# Side-chain swaps in a nanobody against a bleomycin resistance protein

The target is a bleomycin resistance protein from Stappiaceae.

Target sequence: MSDPNSSQLSLIAPVFPVSDVATAVAYYRDKLLFEVRFEWADNEAEPTRYAILGRDKIELHLTGGDTPHPRTAYCFVDGIDGYYELAKKAGANVTEDIGDQPWEMREFETKDPDGNALIFGEHLSRMTD

Starting nanobody, numbered sequentially along the chain: QVQLVESGGGLVQAGGSLRLSCAASGITVSGSIMAWYRQDPGKQRALVARIEPGGSTGYDDSVKGRFTISRDNAKNTVHLQMNSLKPEDTAVYYCNAASFEYYEQYWGQGTQVTVSS

All structures and binding outcomes described here are computed predictions rather than measurements.

## Glu52→Arg/Tyr103→Asp/Gln105→Asn

Predicted binding is far weaker with Glu52→Arg/Tyr103→Asp/Gln105→Asn, so the starting design remains the reference. There, Glu52 in CDR2 forms a salt bridge with target Arg49. In CDR3, Gln105 rests on target Trp40, while Tyr103 lies against target Arg37, Phe38, Ile52 and Glu59, hydrogen bonding to the last. The variant has no reliable placement, but charge repulsion and loss of the ring are plausible causes.

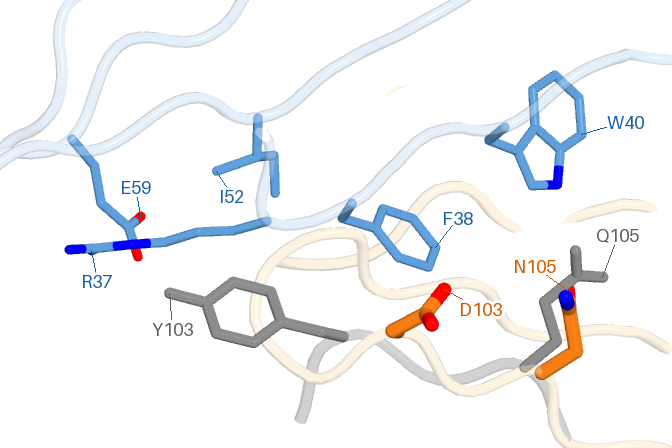
Tyr103→Asp/Gln105→Asn overlaid on the reference pose near target Phe38, Trp40 and Glu59, with old side chains gray, new ones orange and target residues blue. Only one of the repeated predictions is pictured each time, with dashes for its possible hydrogen bonds; the text goes by what most predictions agree on, which may be fewer bonds.

## Arg50→Phe/Glu52→Arg/Ser56→Glu

The CDR2 swaps Arg50→Phe/Glu52→Arg/Ser56→Glu are predicted to be strongly deleterious, and leave the pose uncertain. Binder Arg50 normally contacts target Trp40, Asp42 and Arg49, pairing its charge with Asp42, whereas Ser56 has no stable partner. Phenylalanine cannot form that salt bridge, and the new Arg52 may repel target Arg49.

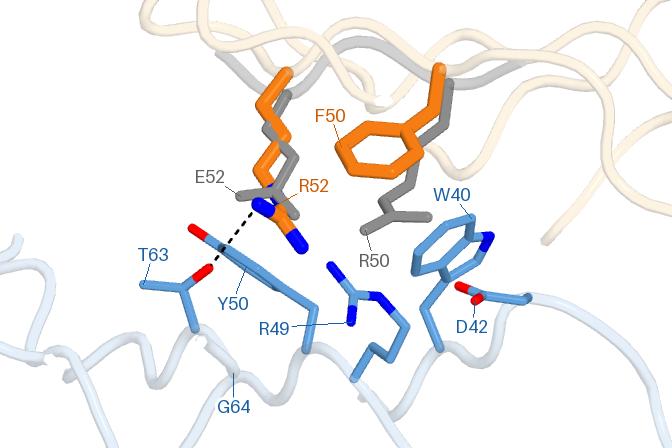
Glu52→Arg/Arg50→Phe near target Trp40, Asp42 and Arg49.

## Ile33→Leu/Ser56→Gly/Ala98→Gly/Phe100→Leu

Computed binding goes down with Ile33→Leu/Ser56→Gly/Ala98→Gly/Phe100→Leu. Leu33 in CDR1 retains the packing against target Trp40 and Tyr50, and position 56 stays unengaged. In CDR3, Gly98 only grazes target Phe38, where alanine met both Phe38 and Trp40. Leu100 keeps target Tyr50 and Ile52 but loses His61. New contacts from binder Tyr37 to target Asp42 and binder Gln105 to target Phe38 apparently do not compensate.

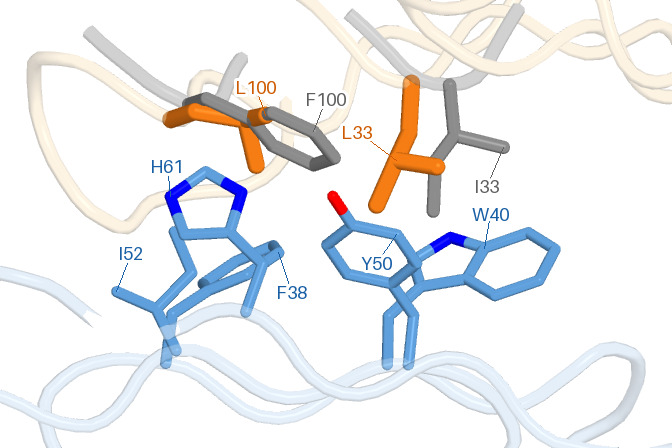
Phe100→Leu/Ile33→Leu near target Trp40, Tyr50, Ile52 and His61.

## Ile33→Val/Arg50→Thr/Glu52→Lys/Tyr103→Asn

With Ile33→Val/Arg50→Thr/Glu52→Lys/Tyr103→Asn, the modelled interaction gets much weaker. No dependable pose emerges. The swaps remove the charges behind both CDR2 salt bridges and shrink two packing side chains, so the loss may have several sources.

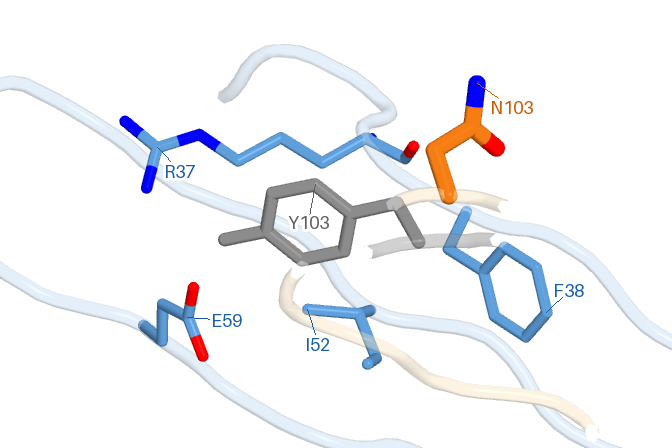
Tyr103→Asn overlaid on the reference pose near target Arg37, Phe38, Ile52 and Glu59.

## Arg50→Phe/Ala98→Gly/Phe100→Lys/Tyr103→Arg

Arg50→Phe/Ala98→Gly/Phe100→Lys/Tyr103→Arg sends computed binding sharply down, and the nanobody cannot be placed with confidence. Two CDR3 rings become flexible cations, probably a poor match for target Phe38, Tyr50 and Ile52. The partner of target Asp42 is also gone.

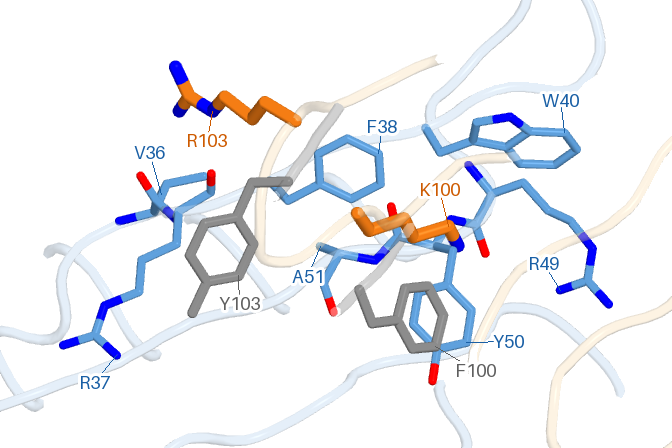
Tyr103→Arg/Phe100→Lys overlaid on the reference pose near target Arg37, Phe38 and Tyr50.

## Glu104→Lys

The single swap Glu104→Lys is predicted to be beneficial, and the variant becomes the reference. This CDR3 position only brushes target Phe38 before and after, so its contacts do not explain the gain. The charge reversal may suit a target with nearby acidic residues.

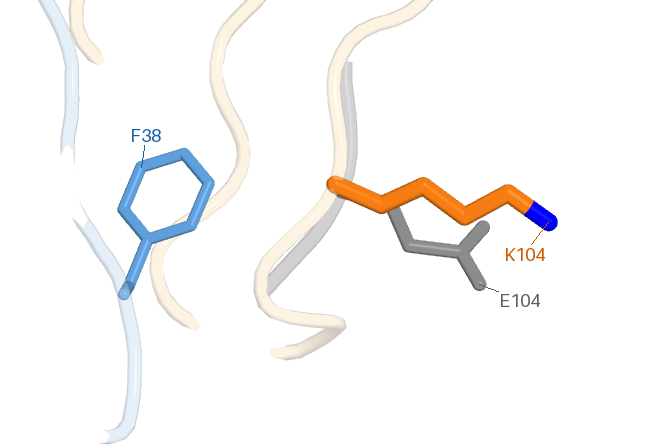
Glu104→Lys beside target Phe38.

## Ile33→Gly/Ser56→Thr/Tyr103→Ser

Against the new reference, Ile33→Gly/Ser56→Thr/Tyr103→Ser makes predicted binding much weaker, with no trustworthy pose. Glycine offers target Trp40 and Tyr50 no side chain. Serine keeps a hydroxyl at binder position 103, but is probably too short to reach target Glu59 or cover Phe38.

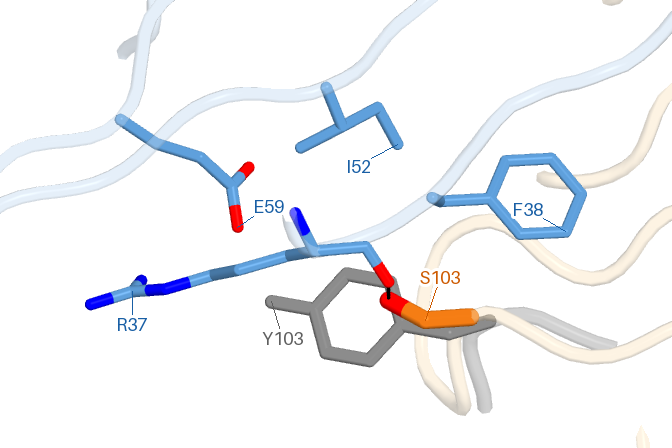
Tyr103→Ser near target Arg37, Phe38, Ile52 and Glu59.

## Ile33→Leu/Arg50→Lys/Ala98→Val/Tyr103→Leu

Although chemically moderate, Ile33→Leu/Arg50→Lys/Ala98→Val/Tyr103→Leu is predicted to be highly deleterious. The binding geometry is unresolved. Lysine keeps the charge but lacks arginine's flat guanidinium group, valine adds bulk beside target Phe38 and Trp40, and Leu103 cannot hydrogen bond to target Glu59. Preserving charge and hydrophobicity alone seems insufficient.

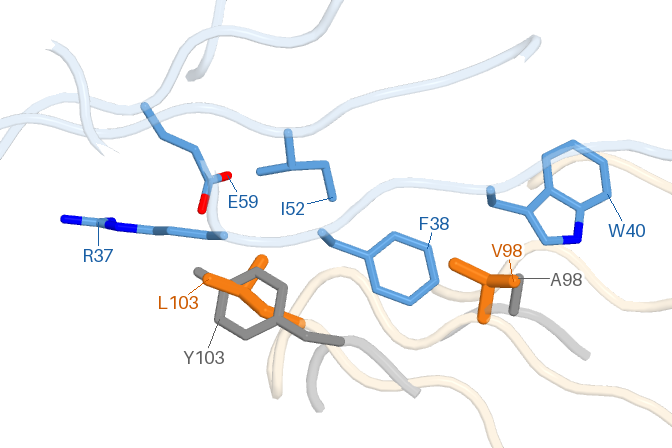
Tyr103→Leu/Ala98→Val near target Phe38, Trp40 and Glu59.

## Ile33→Tyr

Ile33→Tyr alone makes the modelled interaction far weaker. The tyrosine still lies against target Trp40 and Tyr50 and even adds a hydrogen bond to target Arg49, but binder Ala98 loses contact with Trp40. The larger ring may disturb the fit around this tryptophan by more than the new bond repays.

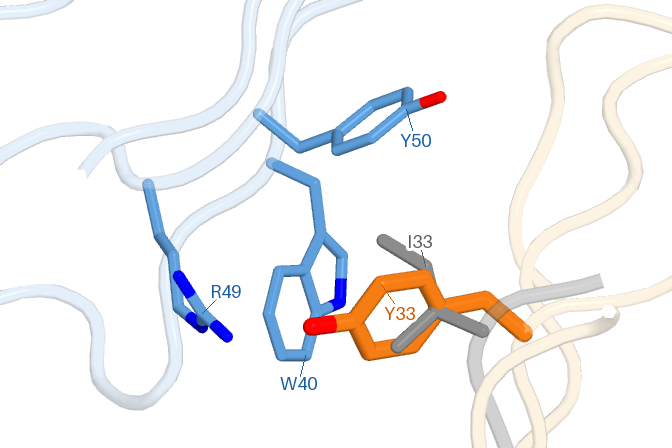
Ile33→Tyr near target Trp40, Arg49 and Tyr50.

## Arg50→Gly/Phe100→Thr/Tyr103→Leu

Computed binding goes steeply down with Arg50→Gly/Phe100→Thr/Tyr103→Leu, and the model finds no convincing arrangement. Removing the salt bridge to target Asp42 along with both rings that flank target Ile52 probably leaves too little to anchor the nanobody.

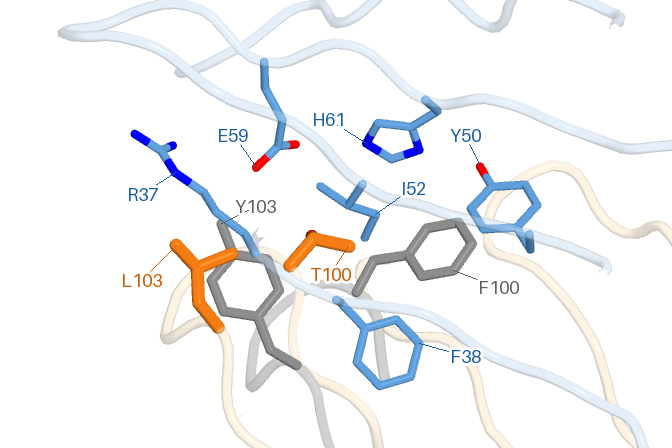
Tyr103→Leu/Phe100→Thr near target Phe38, Tyr50, Ile52 and His61.

## Ile33→Trp/Arg50→Phe/Asn96→His/Phe100→Val

For Ile33→Trp/Arg50→Phe/Asn96→His/Phe100→Val, predicted binding is far weaker and the pose is again uncertain. Three rings arrive at positions bordering target Trp40, including CDR3 position 96, where asparagine made only glancing contact. Crowding is possible, although Tyr103 is here left intact while the Arg50 charge and Phe100 ring are lost, which could equally account for the result.

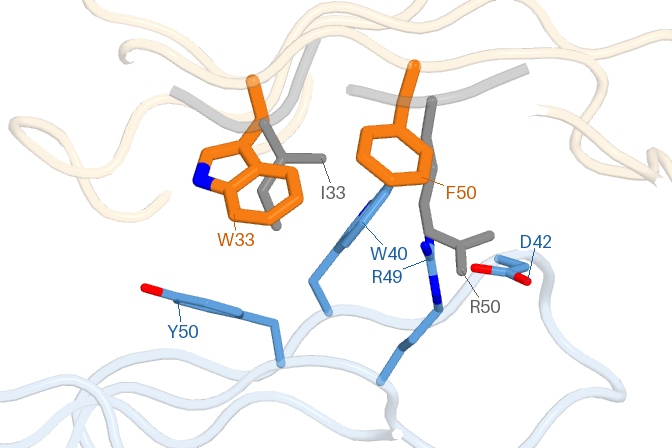
Arg50→Phe/Ile33→Trp near target Trp40, Asp42, Arg49 and Tyr50.

## Arg50→Thr/Ala98→Leu/Tyr103→Glu

Arg50→Thr/Ala98→Leu/Tyr103→Glu is predicted to be severely deleterious, yielding no reliable complex. In the reference geometry, threonine would leave target Asp42 without its salt bridge, leucine might crowd target Trp40, and glutamate would face the like charge of target Glu59.

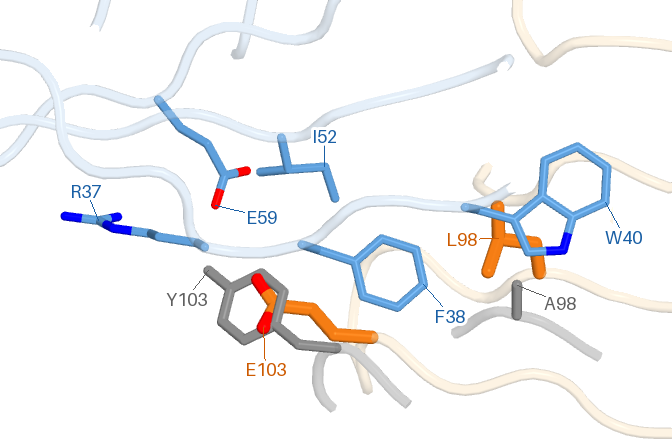
Tyr103→Glu/Ala98→Leu near target Phe38, Trp40 and Glu59.

## Ile33→Leu/Glu52→Asp/Gly58→Tyr/Tyr102→Leu

The modelled interaction gets weaker with Ile33→Leu/Glu52→Asp/Gly58→Tyr/Tyr102→Leu, so the reference still carries only Glu104→Lys. Leu33 holds target Trp40 but loses Tyr50. Binder Glu52, which in this reference hydrogen bonds to target Thr63, becomes an aspartate with no lasting contact. Tyr58 in CDR2 skims target Asp42, CDR3 position 102 stays unengaged, and binder Phe100 gains target Phe38. Poorer packing at position 33 may contribute, but it is not isolated.

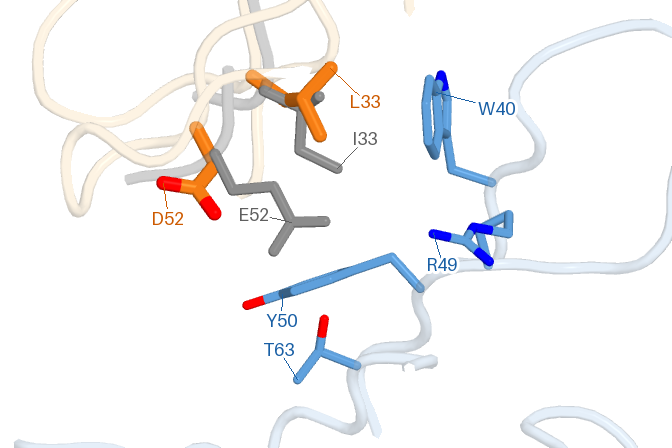
Ile33→Leu/Glu52→Asp near target Trp40, Tyr50 and Thr63.

## Gly58→Tyr/Ala98→Gly/Gln105→Arg

Predicted binding is stronger with Gly58→Tyr/Ala98→Gly/Gln105→Arg, and all three swaps enter the reference. Where glutamine met only target Trp40, Arg105 lies against both Phe38 and Trp40 and hydrogen bonds to the backbone of target Ala41. Gly98 retains only light contact with those rings, and Tyr58 grazes target Asp42. Elsewhere, binder Ala35 meets target Trp40, binder Phe100 meets target Phe38, and binder Gln44 hydrogen bonds to target Glu44.

Arginine suits aromatic faces and backbone carbonyls, and may cover surface that Ala98 vacates. That would fit the earlier losses with Gly98 or Tyr58 in its absence, though credit cannot be divided.

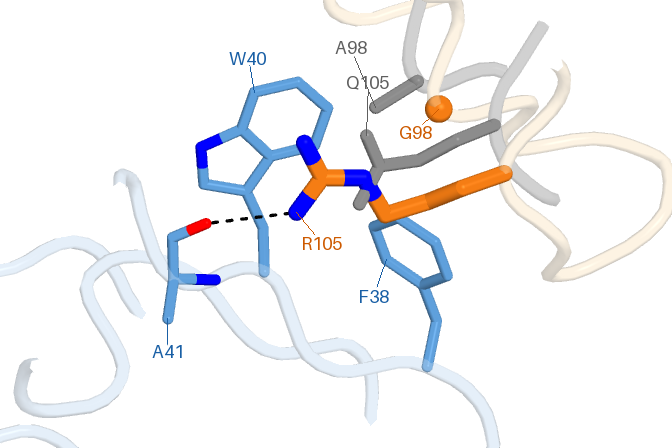
Gln105→Arg/Ala98→Gly near target Phe38, Trp40 and Ala41.

## Thr28→Ser/Glu52→Asp/Gly54→Phe/Ser56→Ile

Computed binding goes up with Thr28→Ser/Glu52→Asp/Gly54→Phe/Ser56→Ile, and these swaps are kept. Phe54 in CDR2 settles against target Val15 and Tyr50, where glycine had no steady contact. This added hydrophobic packing is a likely contributor, though it is not tested alone. Positions 28, in CDR1, and 56 remain unengaged, while Asp52 gives up faint contacts with target Arg49, Tyr50 and Thr63. Binder Arg50 trades packing against target Arg49 for packing against Asp42.

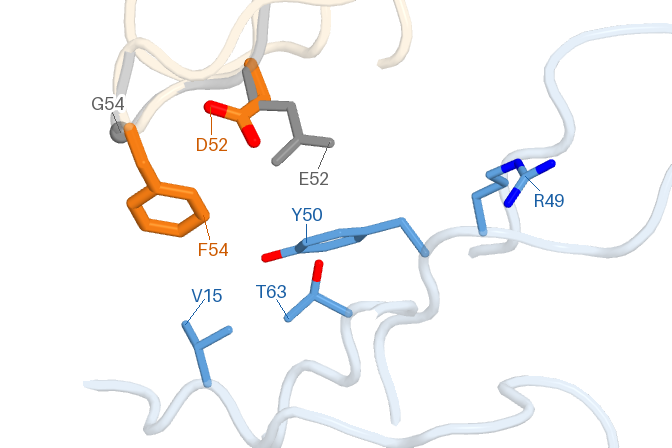
Gly54→Phe/Glu52→Asp near target Val15, Arg49, Tyr50 and Thr63.

## The resulting design and the target's preferences

The best design carries Thr28→Ser/Glu52→Asp/Gly54→Phe/Ser56→Ile/Gly58→Tyr/Ala98→Gly/Glu104→Lys/Gln105→Arg. Its predicted binding is far stronger than that of the start, and its interface is modelled with confidence.

Final sequence: QVQLVESGGGLVQAGGSLRLSCAASGISVSGSIMAWYRQDPGKQRALVARIDPFGITYYDDSVKGRFTISRDNAKNTVHLQMNSLKPEDTAVYYCNAGSFEYYKRYWGQGTQVTVSS

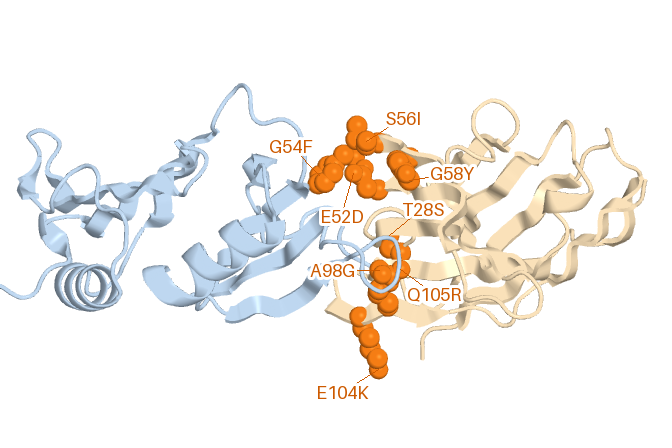
The final complex, with the target pale blue, the nanobody pale orange and side chains that differ from the start as orange spheres.

The predictions favor close coverage of the target's strand residues Phe38, Trp40, Tyr50 and Ile52. On the binder, this means aromatic side chains at Phe54, Phe100 and Tyr103, the last also hydrogen bonding to target Glu59. Around target Trp40, they favor compact Ile33 and Ala35, and Arg105 alongside Gly98. The neighboring target loop is held by the salt bridge from binder Arg50 to Asp42, and by hydrogen bonds from framework Tyr37 and Leu47 to target Asp42 and Asn43. Lysine is preferred to glutamate at binder position 104, while the initial salt bridge from binder Glu52 appears dispensable.

The predictions argue against a bulky ring at binder position 33, and against replacing Arg50, Phe100 or Tyr103. Every variant altering one of those three is predicted to bind more weakly, although each carries other swaps as well.